Target, a transposase from Actinomycetes (possibly one domain of it): MGRQSYSAEFRRKVLDLLAWGRSVAAVAHDLDLSDQSICNWRRQDRIDRGEAPGLSSAENHSRRRGR
Starting binder, a nanobody of 116 residues: QVQLQESGGGLVQAGGSLRLSCAASGNPISLYNMGWYRQAPGKEREFVAGIVDELTTYADSVKGRFTISRDNAKNTVYLQMNSLKPEDTAVYYCAARRSARTLAYWGQGTQVTVSS

Computed backbone of the complex, before any changes:
């Protein structure tokens, strides 16, 4: 298994599991994901919703295109 | 709005099994994240199991013994409880929420009693 790519829909579902008060560690274990991936997705979600500073997902895509 | 009705509770011996059902009306359960909680006398309501589409998570105390599932066609969520212990004795509640940021809709609860 190489590096995995996860859809935005899948990441949303994983973050929704945290809403039941589950820890990142518990959800990561249940789904065989790394804690760091879930933490990164949670941080990016907060950025995308304007709740934390950083480049949005859209801005990151634009930067890679090199316009 | 969704209305939830639990059923399937009862008295069972330790080591036994029960299957709880949560029948929903008013809206399809496919629109909701579904979960089970329980509350024993004198204790706070605690999380048991949750399902978001195909993804599931469980409290450590029930992992490997309980299984949450959903049948969208029957508009019903299930909790299969195996290898029951006296400490599983509680009122079990079904919950539905549209997203992480919304209040949950709750059923009335169903009593599960596990005797030794």
């Amino acid at each position: 298994m190489g590096r995995q790519s996860y859809s935005a829909e899948f990441r949303r579902k994983v973050l929704d599991l945290l809403a039941w008060g589950r820890s990142v560690a518990a959800v990561a274990h249940d789904l065989d994901l790394s804690d760091q991936s879930i933490c990164n997705w949670r941080r990016q979600d907060r950025i995308d919703r304007g709740e934390a500073p950083g480049l949005s997902s859209a801005e990151n895509h634009s930067r890679r295109r090199g316009r | 709005q969704v209305q939830l009705q639990e059923s399937g509770g009862g008295l069972v011996q330790a080591g036994g099994s029960l299957r709880l059902s949560c029948a929903a009306s008013g809206n399809p359960i496919s629109l909701y994240n579904m979960g089970w909680y329980r509350q024993a006398p004198g204790k706070e309501r605690e999380f048991v199991a949750g399902i978001v589409d195909e993804l599931t998570t469980y409290a450590d105390s029930v992992k490997g013994r309980f299984t949450i599932s959903r049948d969208n066609a029957k508009n019903t969520v299930y909790l299969q409880m195996n290898s029951l212990k006296p400490e599983d004795t509680a009122v079990y509640y079904c919950a539905a929420r549209r997203s992480a940021r919304t209040l949950a809709y709750w059923g009335q609860g169903t009593q599960v009693t596990v005797s030794s």

The site considered here lies mostly on helices of the target, running from F10 to L31, with R22 in a loop. It mixes nonpolar side chains (F10, V14, L17, W20, L31) with positive ones (R12, K13, R22) and negative ones (D16, D30). The binder meets a target through its three variable loops, CDR1, CDR2 and CDR3, and sometimes through its framework; residues are numbered straight along each chain. Structures and binding outcomes alike are computed here, and none has been measured. For the starting binder, the model gives no placement on the target that can be trusted, so its contacts cannot be listed. Each step below is compared with the template, the best design so far.

The first step makes two neighboring CDR2 replacements, T57N+Y58S. Next to the template, this variant is predicted to bind the target worse, and the template stays. Asparagine keeps position 57 polar but is larger, while serine removes the aromatic ring at 58. Neither design has a reliable placement, so the contacts do not say which change matters.

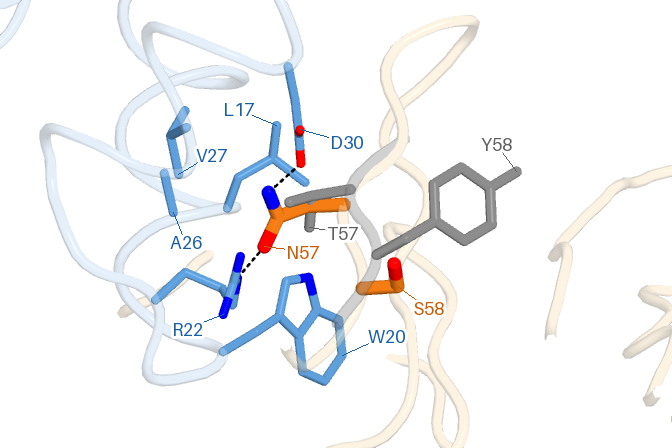
T57N and Y58S in the binder, old side chains in gray and new ones in orange, with the target's L17, W20, R22, A26, V27 and D30 in blue. Throughout, dashed lines are the polar contacts of just the one model drawn; some don't hold up in repeat predictions, and the text doesn't count them.

The second step puts tyrosine in two loops, M34Y in CDR1 and A100Y in CDR3. The model says M34Y+A100Y leaves binding to the target about as it was, and the template is kept. Both replacements add an aromatic ring with a polar end, and the one at 100 is a large gain in size over alanine. With no dependable pose before or after, the lack of effect has no visible explanation.

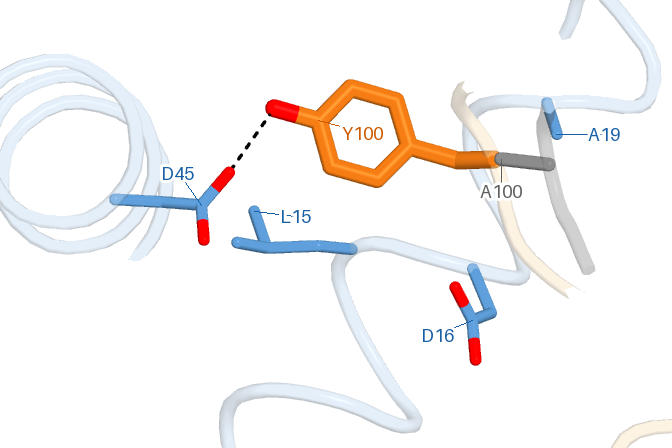
A100Y in the binder, near the target's L15, D16, A19 and D45.

Next come G35P in CDR1 and I51V in CDR2. The predicted grip of the G35P+I51V variant on the target loosens, so the template is unchanged. Valine is only slightly smaller than isoleucine, whereas proline stiffens the chain where glycine leaves it free. That stiffness may be the cause, but the pair was tried together and no trusted contacts settle it.

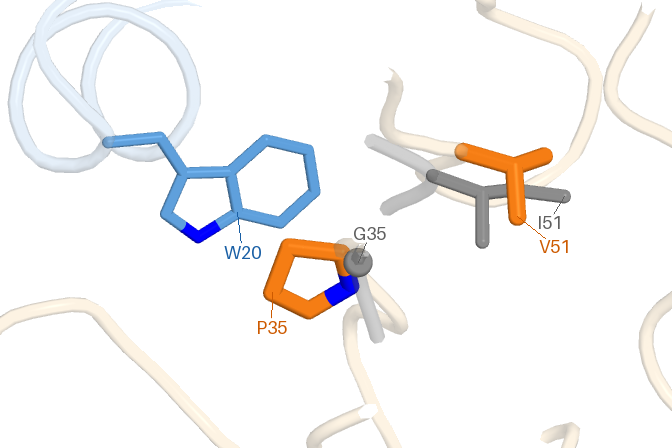
G35P and I51V in the binder, near the target's W20.

The fourth step changes CDR2 twice, with D53F+T56L. By prediction, the binder bearing both sticks to the target worse than the template, which therefore stays. Position 53 trades a negative charge for an aromatic ring, and position 56 trades a small polar side chain for a greasy one. The loss of charge beside a positive residue such as K13 could be costly, though the poses are too uncertain to show it.

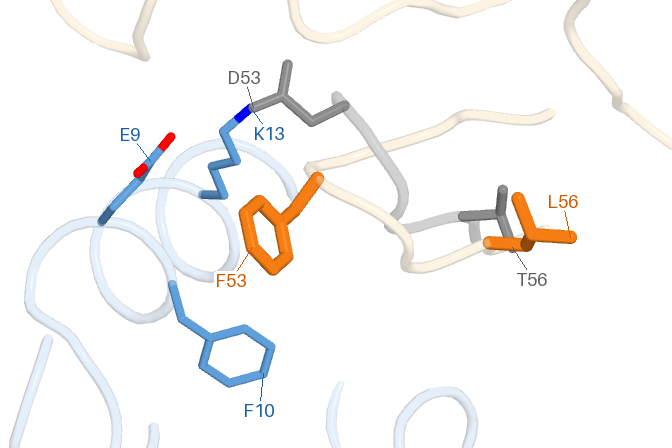
D53F and T56L in the binder, near the target's E9, F10 and K13.

A single CDR3 replacement follows, R101Q. Predicted binding affinity following R101Q turns out about unchanged, and the template stays. The new glutamine rests against the target's R49, while the arginine it replaces has no reliable contact to compare. Removing a positive charge near another one might be expected to help, but no gain appears.

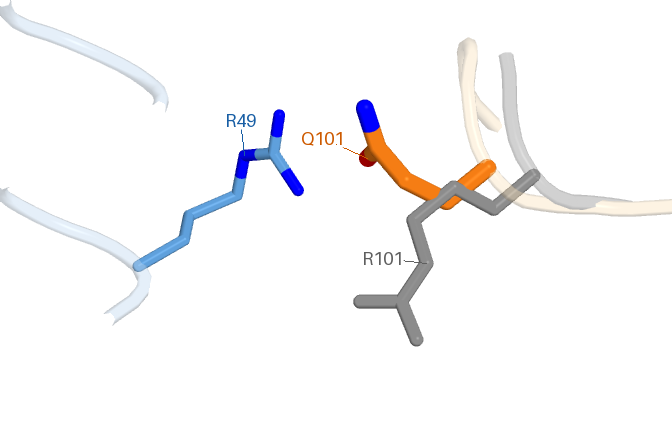
R101Q in the binder, near the target's R49.

The sixth step joins D53E in CDR2 to A100F in CDR3. D53E+A100F in the binder: likely about on par with the template, which is not replaced. Glutamate keeps the negative charge on a longer side chain, and phenylalanine brings a bulky nonpolar ring in place of a methyl group. Neither position can be placed confidently on the target, so the contacts leave the result unexplained.

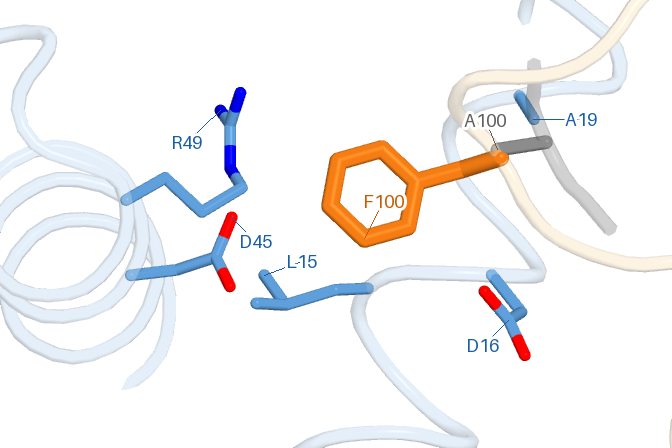
A100F in the binder, near the target's L15, D16, A19, D45 and R49.

In the next step, CDR2 receives D53T+Y58G. Next to the template, this variant is predicted to bind the target about equally well, and the template remains. One replacement removes a negative charge and the other a whole aromatic side chain, yet neither loss registers. Perhaps neither side chain is essential in this background, but without a trusted pose that is only a guess.

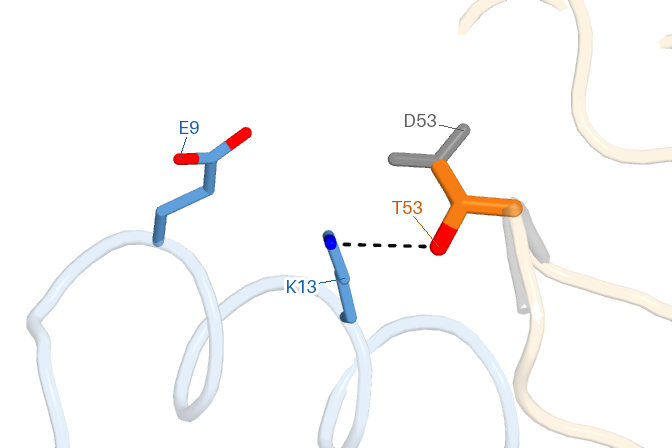
D53T in the binder, near the target's E9 and K13.

The eighth step pairs M34V in CDR1 with E54D in CDR2. The model says M34V+E54D leaves the strength of binding to the target roughly intact, and the template stands. In the variant, V34 makes a slight contact with W20, and D54 forms a salt bridge with K13. Aspartate keeps the negative charge of glutamate, which fits K13's positive one, and this may be why the change is tolerated.

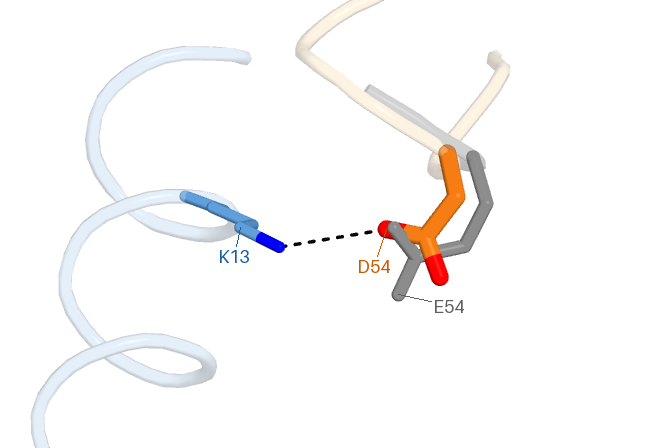
E54D in the binder, near the target's K13.

Now M34F in CDR1 is combined with V52S in CDR2. The predicted grip of the M34F+V52S variant on the target tightens, and this design becomes the template. F34 lies lightly against W20. S52 uses its side chain to hydrogen-bond to the backbone of K13 and also rests on K13 and L17. Valine could not form that hydrogen bond, so the serine is a plausible contributor, but the step does not separate it from the phenylalanine.

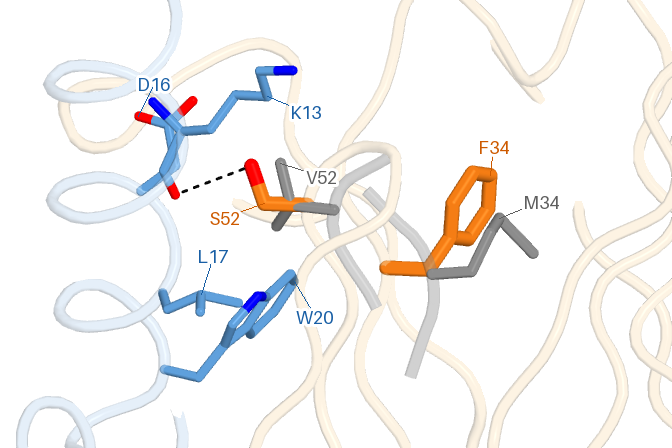
M34F and V52S in the binder, near the target's K13, D16, L17 and W20.

From this new template, D53H in CDR2 is tried with A104N in CDR3. By prediction, the binder bearing D53H+A104N sticks to the target about as well as the template, which is kept. D53 has a salt bridge with K13 but also sits near the like-charged E9; H53 keeps only the packing against K13. N104 touches W20 as lightly as A104 did. Losing the salt bridge may be offset by relief from E9. Elsewhere, R97 gains a hydrogen bond to the backbone of A19 and the backbone of A100 loses one to D16.

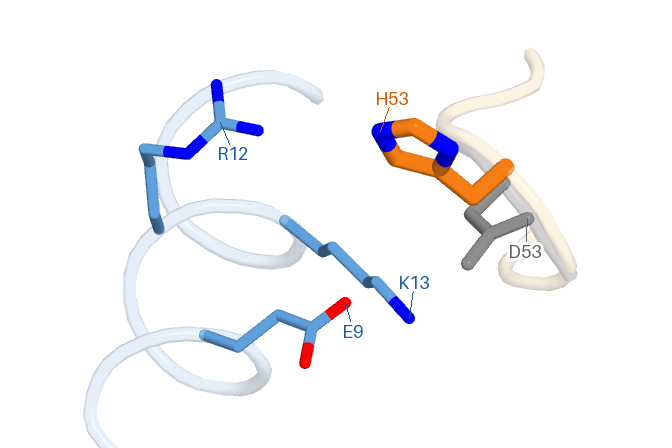
D53H in the binder, near the target's E9, R12 and K13.

A single CDR1 replacement comes next, G35L. Predicted binding affinity following G35L turns out far lower, and the template stays. Glycine at 35 lies lightly against W20; with leucine the confident placement is lost. The likely reason is size, since a bulky side chain has to find room beside an already large tryptophan.

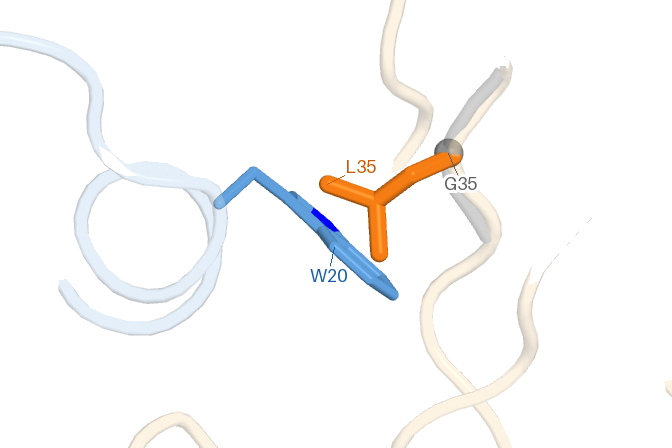
G35L in the binder, laid onto the earlier design's pose, near the target's W20.

The next step returns to CDR2 with S52P+T57S. S52P+T57S in the binder: likely a far poorer binder than the template, which remains. In the template, S52 hydrogen-bonds to the backbone of K13 and packs on K13 and L17, while T57 packs on L17, R22 and D30 and hydrogen-bonds to R22 and D30. Neither set of contacts survives with confidence. Proline cannot supply the hydroxyl group of serine, a probable part of the loss, though T57S may share in it.

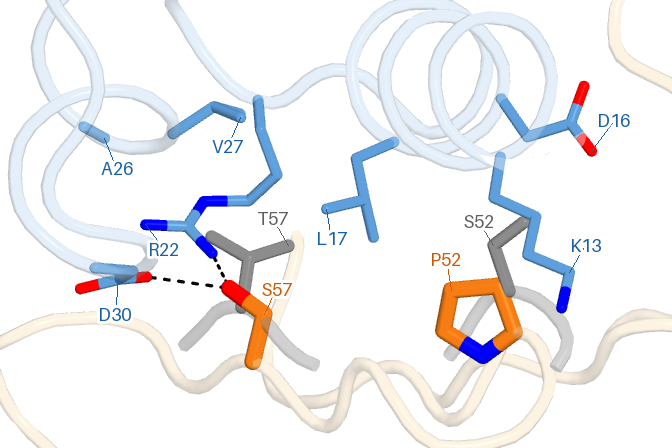
S52P and T57S in the binder, near the target's K13, D16, L17, R22, A26, V27 and D30.

CDR3 then takes one replacement, A100G. Next to the template, the A100G variant is predicted to bind the target better, and it becomes the new template. The backbone of residue 100 hydrogen-bonds to D16 before and after. Around it, S99 gains a hydrogen bond to D16 and R97 gains one to the backbone of A19, while R101 moves away from the like-charged R49. Glycine's small size and flexibility may let the loop settle into these contacts.

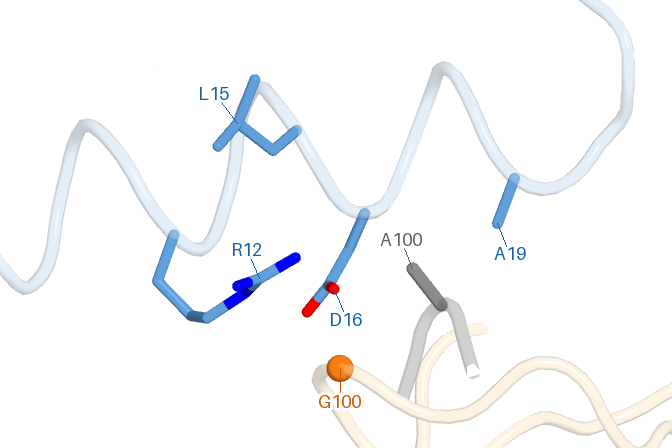
A100G in the binder, near the target's R12, L15, D16 and A19.

S52T is tried alone in CDR2. The model says S52T greatly weakens the interface with the target, so the template stays. Threonine keeps the hydrogen bond to the backbone of K13 and the packing on L17, but rests on D16 instead of K13. Nearby, T57 no longer packs on D30, and the backbone of Y58 loses its hydrogen bond there. Threonine's extra methyl group probably crowds a place that serine fits.

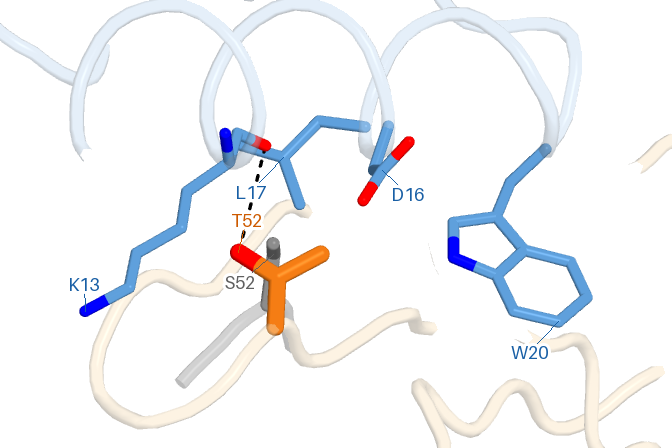
S52T in the binder, near the target's K13, D16, L17 and W20.

The following step combines G35A in CDR1 with T56K in CDR2. The predicted grip of the G35A+T56K variant on the target tightens, and the pair is carried forward in a new template. A35 packs on W20 where glycine made only slight contact, and A104 now packs there too. K56 stays at the margin, lightly touching D30 and L31 but no longer L17. The added methyl group at 35 is a reasonable source of the gain, though T56K is not tested apart from it.

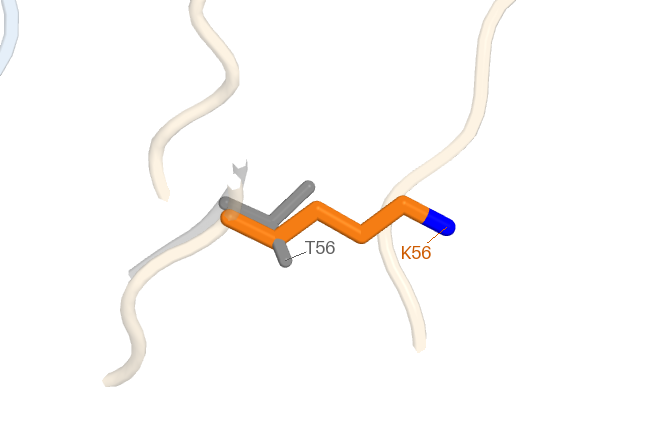
T56K in the binder, with no target residue close enough to be drawn.

Two large aromatic side chains enter CDR2 next, I51W+T57Y. By prediction, the binder bearing them sticks to the target far worse than the template, which is retained. I51 had only a light contact with L17, but T57 packed on L17, R22 and D30 and hydrogen-bonded to R22 and D30. No dependable contact remains at either position. The added bulk is the likely problem, but the step cannot divide the blame.

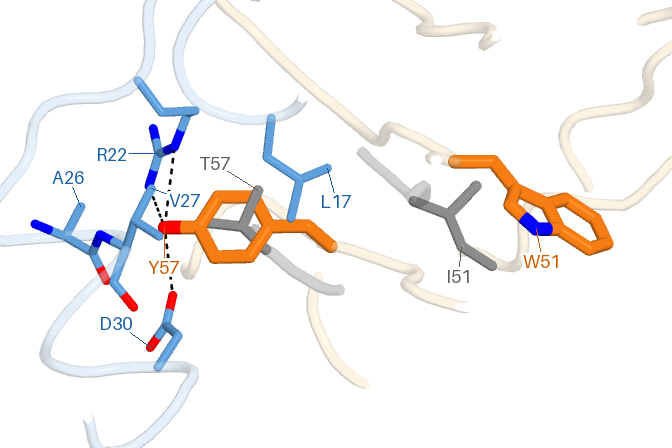
I51W and T57Y in the binder, near the target's L17, R22, A26, V27 and D30.

CDR1 is then altered twice, with F34M+A35V. Predicted binding affinity following F34M+A35V turns out far lower, and the template holds. V35 still packs on W20, but M34 has no lasting contact with the target where F34 touched W20 lightly. N33 loses its hydrogen bond to W20, and S52 shifts from K13 toward W20. The larger valine may disturb the fit around the tryptophan, with the lost aromatic ring as another possible cause.

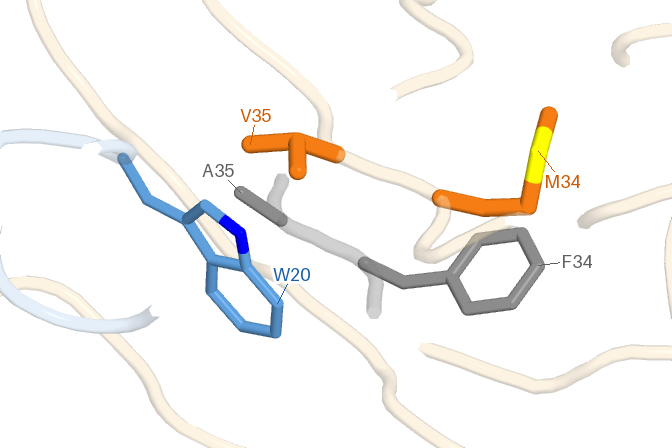
F34M and A35V in the binder, near the target's W20.

Another CDR2 pair follows, I51F+D53T. I51F+D53T in the binder: likely a poorer binder than the template, which stays. F51 touches L17 and W20 lightly, where I51 touched only L17. T53 still packs on K13 but gives up the salt bridge. N33 exchanges its hydrogen bond to W20 for one to D16, and contacts from T57 and Y58 to D30 disappear. The bulkier ring at 51 may push the loop out of place, but D53T could also contribute.

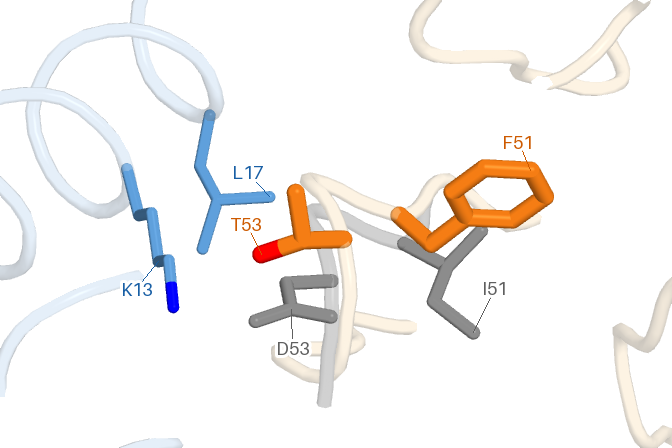
I51F and D53T in the binder, near the target's K13 and L17.

At the edge of CDR2, A59L is tried alone. Next to the template, the A59L variant is predicted to bind the target about equally well, and the template is unchanged. Both alanine and leucine touch R22 only lightly, so the extra nonpolar bulk seems to gain little. D53 also comes near the like-charged E9, a small drawback at most.

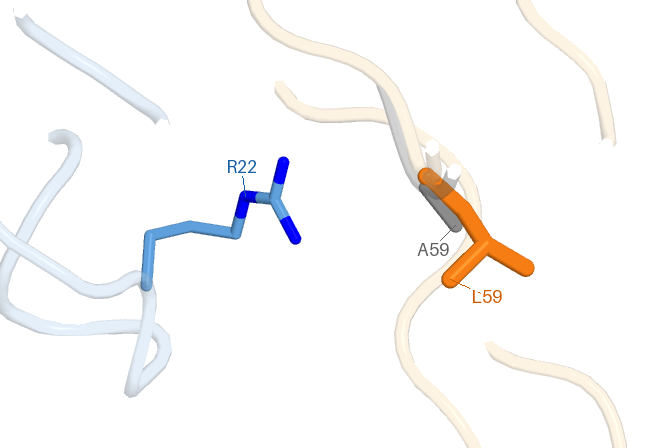
A59L in the binder, near the target's R22.

The best design overall is the template formed by G35A+T56K, which also carries M34F, V52S and A100G. It is predicted to bind far better than the starting binder, and its modelled placement is confident.

Final binder: QVQLQESGGGLVQAGGSLRLSCAASGNPISLYNFAWYRQAPGKEREFVAGISDELKTYADSVKGRFTISRDNAKNTVYLQMNSLKPEDTAVYYCAARRSGRTLAYWGQGTQVTVSS

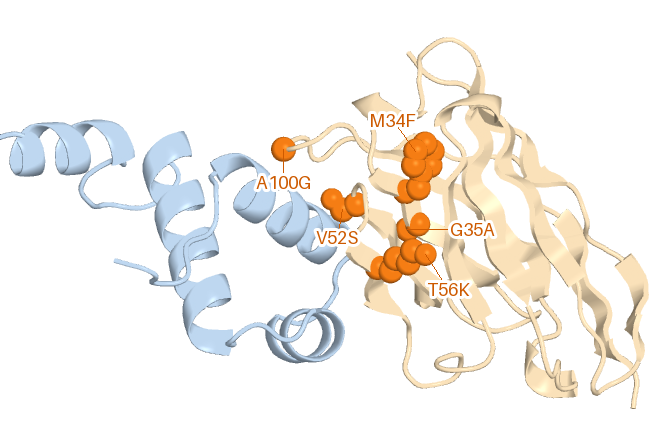
The whole final complex, target in pale blue and binder in pale orange, with the side chains that differ from the start as orange spheres.

What this target appears to want, according to the predictions, is a binder that surrounds W20 and holds the polar and charged groups on either side of it. Around W20, the framework residues Y37 and F47 and the loop residues A35, A95, R97 and A104 all pack, and N33 adds a hydrogen bond. Position 35 favors a very small side chain: alanine appears in an improved design, leucine alone is far worse, and proline and valine fare badly in company with other changes. Phenylalanine at 34 belongs to the best design, but its own share is never isolated.

In CDR2, position 52 calls for serine, small and able to hydrogen-bond to the backbone of K13; even threonine costs a great deal. T57 is best left alone, since it reaches L17, R22 and D30, and every variant that changes it is worse, though always with a second replacement. I51 likewise has no successful substitute, again only in pairs. L55 offers nonpolar contact to F10, K13, V14 and L31. Negative side chains at 53 and 54 suit K13, yet 53 tolerates several others, so its salt bridge looks helpful rather than essential. Y58 works through its backbone, which hydrogen-bonds to R22 and D30, and K63 in the framework pairs its charge with D30.

In CDR3, glycine is favored at 100, with S99 and the backbone of residue 100 both hydrogen-bonding to D16; larger rings at 100 bring no gain in the starting background. The predictions therefore favor small side chains at 35, 52 and 100, hydrogen-bonding groups facing K13, D16, R22 and D30, and opposite charges near K13 and D30. They advise against bulk at 35, 51 and 57, and against proline at 35 or 52, with the doubt that remains wherever replacements were tried together.